# Side-chain swaps in a minibinder against an oxidoreductase domain

A phenylalanine on a helix, beside a strand available for backbone pairing, marked this site on the target, a bacterial pyruvate/ketoisovalerate oxidoreductase catalytic domain-containing protein. Every structure and effect on binding described here came from computation, not experiment.

Target sequence: MIEVKISGRGGQGAVLASQVLATAFFEKGYYVQSFPSFGAERRGAPVAAFLRVDSKEITLRYSVQSPDWIVLFDANLLNNPMVMAGMTGKTCLLVNTGHSQGLEVGECKGLYVVDATSIAEELKLRTTSFSMVNTAMVGAFAKASGLLDLESIEKVIGQMAPVKREANVAAAKKAFEKVKEVSR

Starting binder: RKVNQEDVDKATEYVKKRYKVDNVSVKILEKGDRVMLTFYADDGDRQLISFVYDKDHKPLFER

Backbone model:
């Protein structure tokens, strides 16, 4: 059982990212659950999406309390206690940031970074308000976790991205190639 | 083997009750003996839950 919490600002596509990952894991032969956070909008919290993956059937459950992975679409979310809730020394962390120097994250199993914002900007993946980093972050997660190959996520993104499918596939590929573990 | 509609209907009623929504749509993906259901509210605009089960088993619901 692997549990993943994906968090972003509203509109950054955390729910679509979880759906892409869930579909890719399903196609690889896994059992998955994927669901958004229901309390986030009512409390003014960032948008969160949860994913469970196992090699065997999963009883439907609704809360993720101690995720194995926390994926942050915005580095400022490191300062939000609700977003970081459940992080332990067994948790891996993936953060969208161009600045990994001096990053303070506390005790974790592994810290991974990618500048998904710059990748999205190079590929013109933006709304009127901000850059869309969701597919790049999917690519980064696939590499950092080692759980999905690039071909699997590219195929699913090509099927599921609502617009700019080729740019979204390219964003995942670039992030897969650029994600790195931060020495601690 | 085909997806058993009774199993999909039972899952649909569970999701409606659990999320307190009157109408849902469902996306069905099949691979071999496994089925992935993804449920949406608000005319497909809002994802509720996705999960996977075996065609030979019933979806496993938390009690």
């Amino acid at each position: 059982m692997i549990e993943v919490k994906i968090s972003g600002r509203g509109g950054q596509g955390a729910v679509l990212a979880s759906q892409v990952l869930a579909t890719a894991f399903f196609e690889k032969g896994y059992y998955v659950q994927s669901f958004p956070s229901f309390g986030a909008e009512r409390r003014g919290a960032p948008v969160a999406a949860f994913l469970r993956v196992d090699s065997k059937e999963i009883t439907l459950r609704y809360s993720v309390q101690s995720p194995d992975w926390i994926v942050l679409f915005d580095a400022n979310l490191l300062n939000n206690p609700m977003v970081m809730a459940g992080m332990t020394g067994k948790t891996c962390l993936l953060v969208n940031t161009g600045h990994s120097q001096g990053l303070e994250v506390g005790e974790c199993k592994g810290l991974y970074v990618v500048d998904a914002t710059s990748i999205a900007e190079e590929l013109k993946l933006r709304t009127t308000s901000f850059s869309m980093v969701n597919t790049a972050m999917v690519g980064a997660f696939a590499k950092a976790s080692g759980l999905l190959d690039l071909e699997s996520i590219e195929k699913v993104i090509g099927q599921m991205a609502p617009v700019k499918r080729e740019a979204n596939v390219a964003a995942a590929k670039k992030a897969f190639e650029k994600v790195k573990e931060v020495s601690r | 083997r085909k997806v058993n509609q009774e199993d999909v209907d039972k899952a649909t009623e569970y999701v409606k009750k659990r999320y307190k929504v009157d109408n849902v749509s469902v996306k069905i993906l099949e691979k071999g003996d496994r089925v992935m259901l993804t449920f949406y509210a608000d005319d497909g605009d809002r994802q509720l839950i996705s999960f996977v089960y075996d065609k030979d088993h019933k979806p496993l619901f938390e009690r």

Initially, binder residues L29, K31, R34, M36 and V52 surrounded that phenylalanine, target F26. The binder's third strand paired with the target's, S50 with target S34 and V52 with target V32. Each candidate was built from and compared with the reference, the best design so far.

## K to E at position 31, Q to R at 47, L to M at 48

Here's what these swaps did to the binder: they lowered predicted affinity. On the first strand, E31 still touched target F26 but lost lysine's hydrogen bond to the backbone of target E27, perhaps through charge repulsion. On the third, R47 left target V15 and Q19, which M48 contacted instead. The starting design remained the reference.

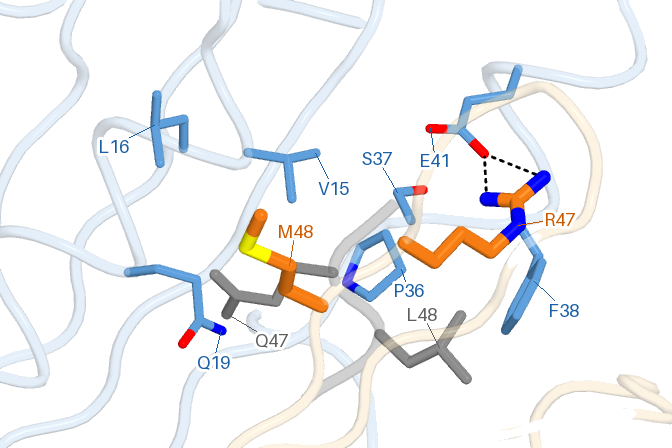
Swaps to R47 and M48 near target V15, Q19 and E41, with the old binder overlaid on the new pose (old side chains gray, new orange, target blue). Only one of the repeated predictions is pictured each time, with dashes for its possible hydrogen bonds; a bond that most other predictions lack is treated as absent in the text.

## Y to R at position 14, Q to F at 47, V to A at 52

This trio — predicted call: better. F47 gave up glutamine's hydrogen bond to target Q19 but lay against target V15, Q19, S34, F35 and P36, a partly nonpolar patch plausibly suited to a ring. A52 preserved the strand pairing, and helix position 14 had no lasting contact before or after. No swap could be credited alone, and all were carried into the new reference.

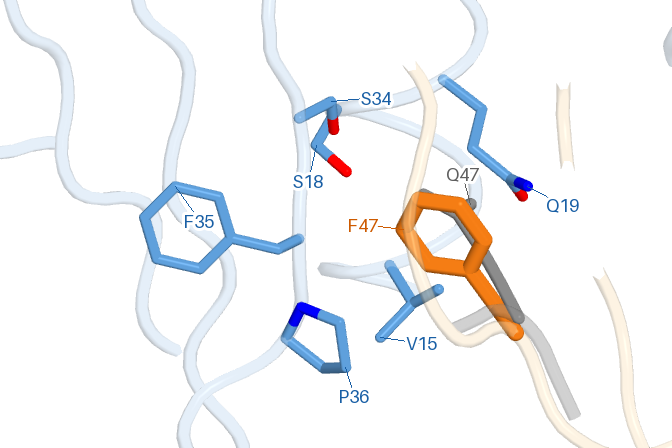
Q to F at position 47, with target V15, Q19, F35 and P36.

## L to A at position 60

Introduced into this binder, the swap was neutral for predicted binding. In the reference, this loop leucine had no stable contact, and alanine only grazed target E57, I58, T59 and R61, so there was apparently little to lose. Leucine stayed.

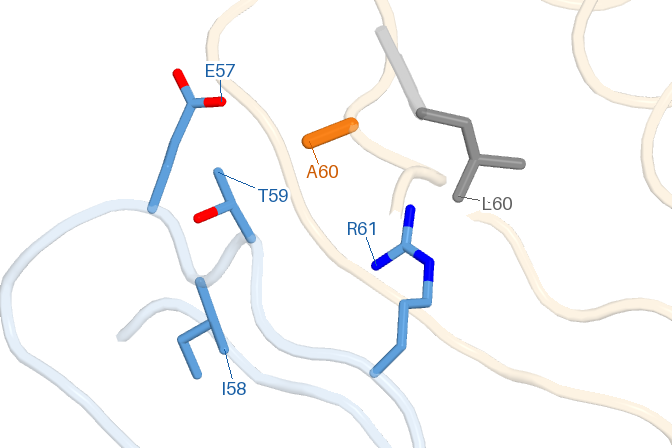
L to A at position 60, with target E57, I58, T59 and R61.

## R to M at position 46, F to S at 47, Y to F at 53

Here's what these third-strand swaps did: they lowered modelled affinity. M46 removed a positive charge near target R42 and met target V15 and F38, while position 53 remained peripheral. S47 hydrogen-bonded to target Q19 but surrendered the ring's wider coverage, which may have outweighed the gains.

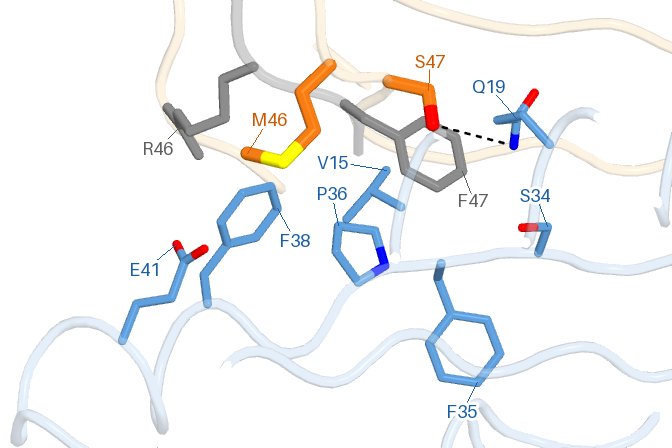
Swaps to M46 and S47, with target V15, Q19, P36 and F38.

## Y to L at position 19, M to Y at 36, A to M at 52

This combination — predicted call: far worse. No reliable bound arrangement emerged. Previously, Y19 on the binder's helix had touched target F38, while M36 and A52 both met target F26. Enlarging both may have crowded that phenylalanine.

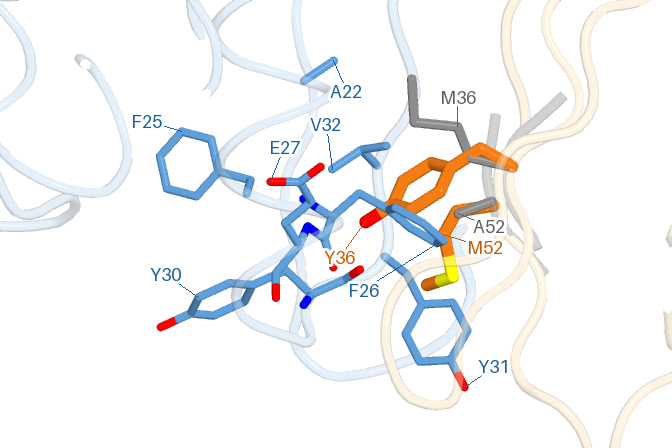
Swaps to Y36 and M52, overlaid on the earlier pose near target F26, Y31 and V32.

## M to Y at position 36

Introduced alone, this swap was a large setback for predicted binding, again leaving no trustworthy complex. From the second strand, M36 had nestled against target T23, F26 and V32. A flexible methionine probably fitted where a rigid, wider tyrosine could not. This swap sufficed to reproduce the previous failure, though that did not prove its companions harmless.

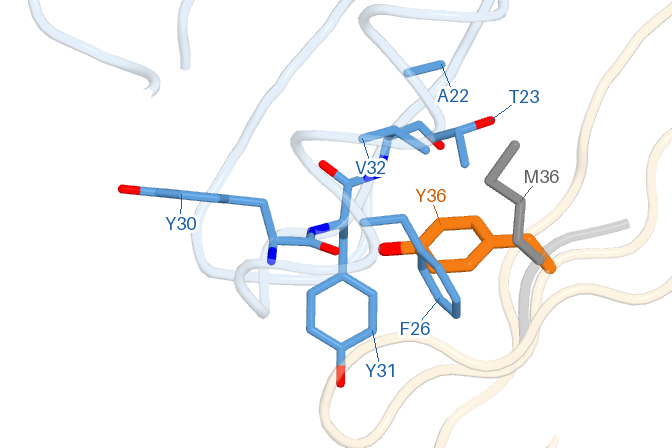
M to Y at position 36, overlaid on the earlier pose near target T23, F26 and V32.

## L to T at position 29, F to L at 47, S to R at 50

Here's what these swaps did: they sharply lowered predicted affinity. The binder sat differently, with position 29 moving from target F26 to F38, and L47 leaving the ring's patch for target Q33. R50 made new contacts but brought its charge near target R52. With the whole interface rearranged, blame could not be assigned.

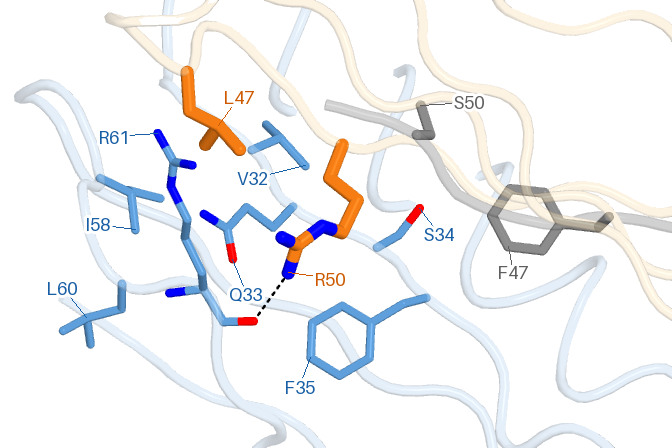
Swaps to L47 and R50, with target V32, Q33, S34 and R61.

## R to Q at position 63

Glutamine at the binder's end — predicted call: no real difference. Q63 rested against target T59, where arginine had lacked a steady partner, and binder K31 gained a salt bridge to target E27. The added contacts brought no clear benefit, so R63 stayed.

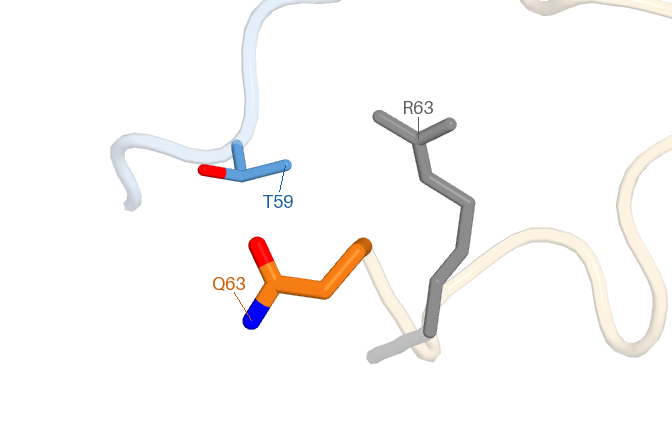
R to Q at position 63 near target T59, with the old binder overlaid on the new pose.

## F to H at position 47

Introduced into this binder, histidine was a neutral change for computed binding. It retained phenylalanine's contacts with target V15, Q19, S34 and P36, missing only F35. A flat ring seemed to serve here even when more polar. The reference kept F47.

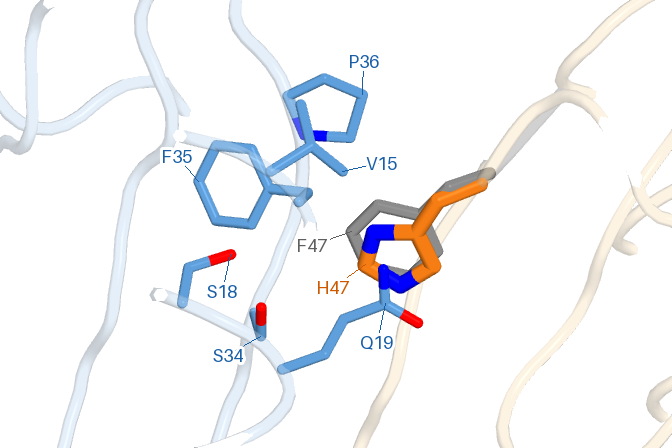
F to H at position 47, with target V15, Q19, S34 and P36.

## R to S at position 18, E to W at 30, S to T at 50

Here's what this set did: it lowered expected affinity. Neither S18 on the helix nor W30 on the first strand engaged the target. T50 kept its backbone pairing and added packing against target S34, but binder F47 lost target Q19, and binder H57 lost its hydrogen bond to target E57. Threonine's extra methyl may have nudged the paired strands.

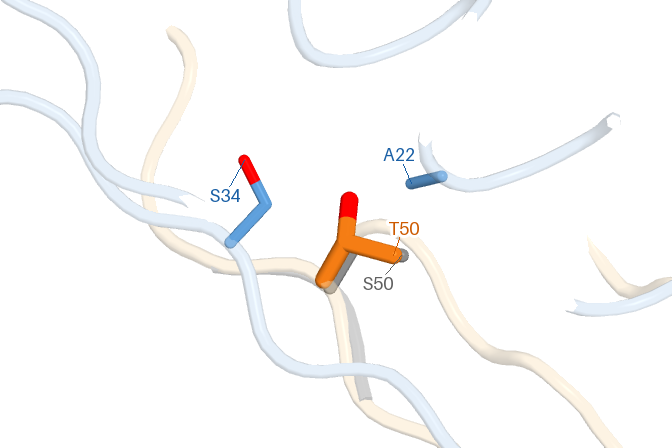
S to T at position 50, with target A22 and S34.

## E to L at position 30, M to Q at 36, F to H at 47

These swaps — predicted call: far worse. The binder could not be placed reliably. E30 had only skimmed target F26, and H47 had been tolerated alone, so suspicion fell on Q36, a polar amide replacing methionine in a largely nonpolar spot.

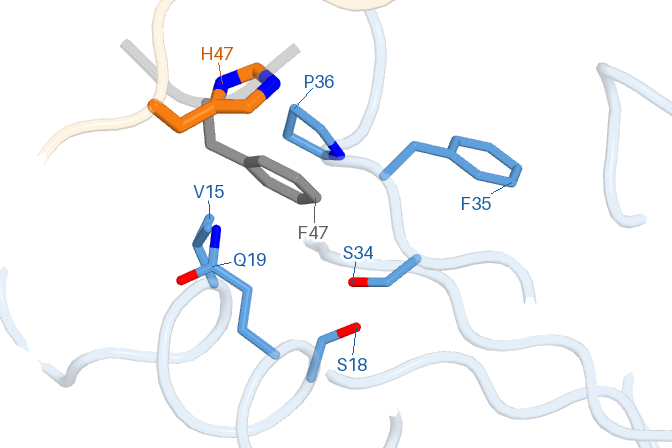
F to H at position 47 in this combination, with target V15, Q19 and P36.

## Y to F at position 40

Introduced into the second strand, this swap was neutral for predicted binding. Removing the hydroxyl removed a hydrogen bond to target Q19, which apparently contributed little, perhaps because water could substitute. Y40 stayed.

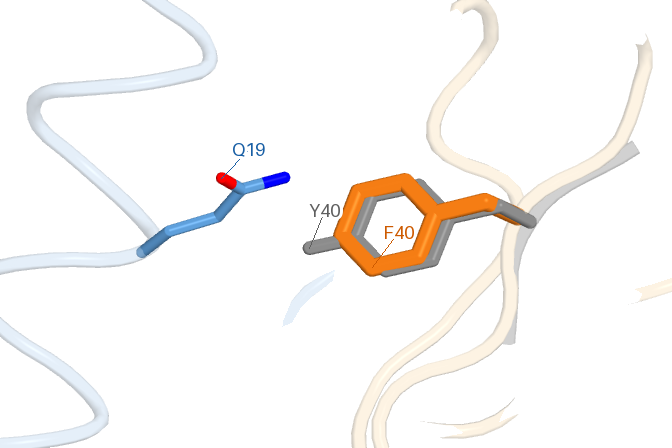
Y to F at position 40, with target Q19.

## L to I at position 29

Here's what isoleucine did: it left predicted affinity about unchanged. Both isomers leaned on target F26 from the first strand, suggesting that this hydrophobic contact tolerated either branching pattern. L29 stayed.

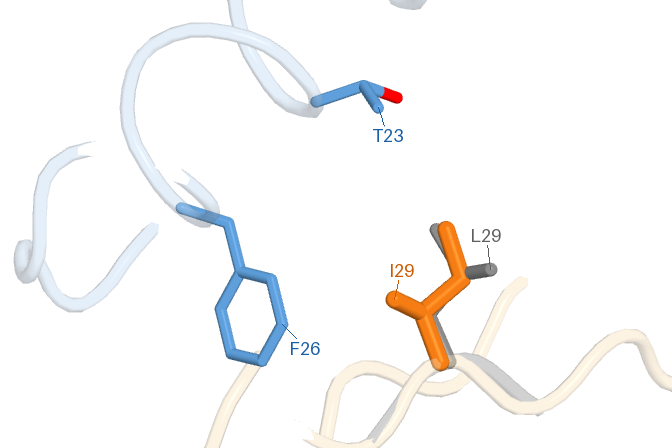
L to I at position 29, with target T23 and F26.

## E to L at position 62

Leucine in the binder's tail — predicted call: better. Neither it nor the reference's glutamate held the target steadily. Elsewhere, binder K31 gained a salt bridge to target E27, L60 met target T59, and R63 formed a backbone hydrogen bond to target R61. Direct contacts did not explain the gain, though the tail may have settled differently. This candidate became the reference.

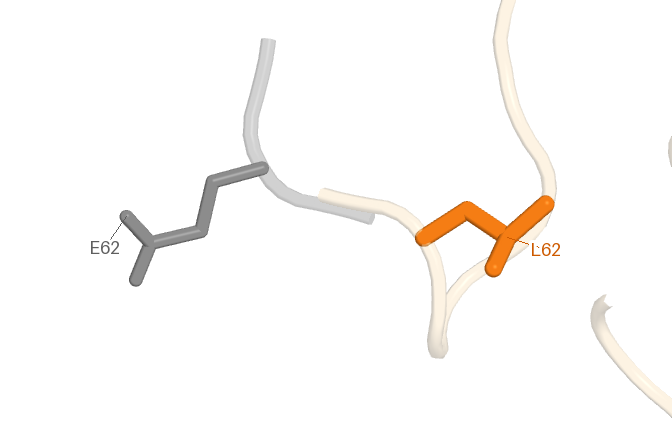
E to L at position 62, with the old binder overlaid on the new pose.

## K to E at position 17, V to A at 35, F to Y at 61

Introduced together, these swaps were neutral for modelled binding. Helix position 17 remained unengaged, while positions 35 and 61 still only brushed target F26 and R61, respectively. Binder R18 gained a hydrogen bond to the backbone of target R61, without evident benefit. None was kept.

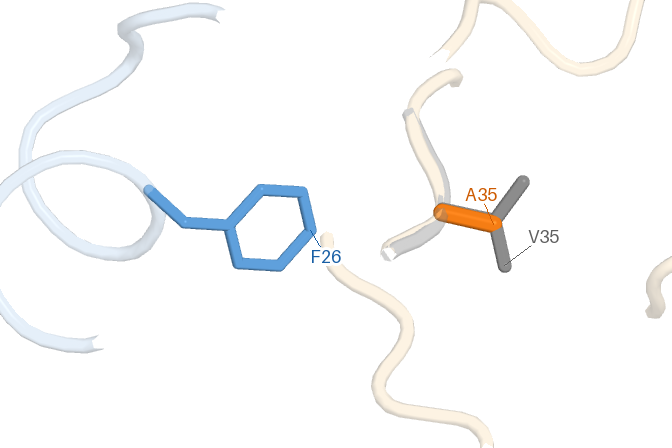
V to A at position 35, with target F26.

## D to G at position 43

Glycine here — predicted call: no real difference. This loop position had no persistent target contact either way, which probably explained the tolerance. D43 stayed.

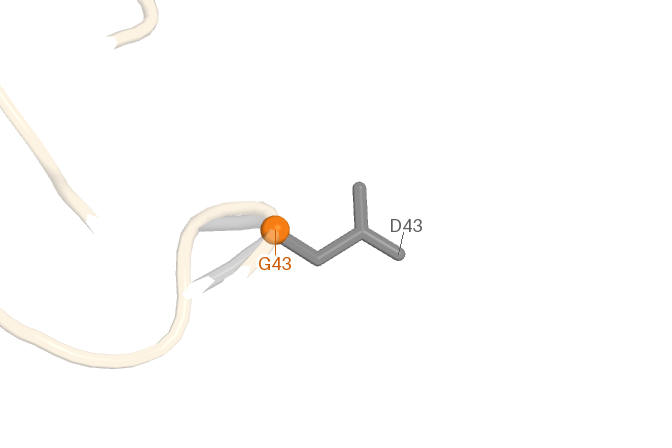
D to G at binder position 43.

## E to D at position 30, L to Q at 48, Y to W at 53

Introduced into this binder, these swaps were a large setback for predicted binding. D30 made no steady contact, while W53 pressed against target E57. Q48 engaged target V15 and Q19, as binder F47 lost V15, Y40 lost its hydrogen bond and K31 its salt bridge. Adjacent strand residues normally face opposite ways, so Q48 reaching F47's patch suggested a distorted or shifted strand.

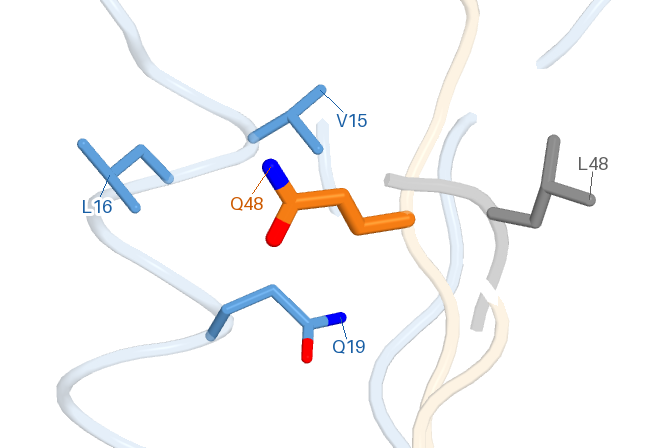
L to Q at position 48 near target V15, L16 and Q19, with the old binder overlaid on the new pose.

## What this target wants from a binder

The best design carried R14, F47, A52 and L62, and was predicted to bind better than the start, with a confidently modelled interface.

Final binder: RKVNQEDVDKATERVKKRYKVDNVSVKILEKGDRVMLTFYADDGDRFLISFAYDKDHKPLFLR

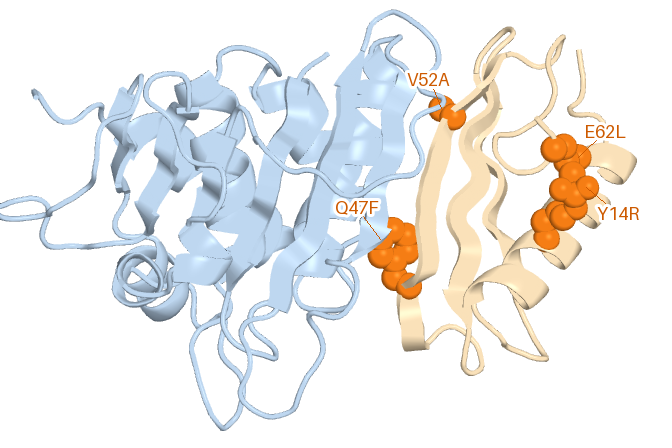
The final complex, with the target pale blue, the binder pale orange and the changed side chains as orange spheres.

The predictions favored backbone pairing from binder positions 50 and 52 to target S34 and V32, with small serine and alanine there in the best design. Around target F26, they favored methionine at 36, accepted leucine or isoleucine at 29, and retained K31 beside target E27. At 47, they favored a ring, phenylalanine or histidine, across target V15, Q19 and P36. In the tail, leucine was preferred to glutamate at 62, apparently indirectly.

The clearest thing to avoid was tyrosine at 36. Glutamine at 36, an acid at 31, loss of the ring at 47, larger residues at 50 and replacements for L48 were also suspect, although each was tested only alongside other swaps.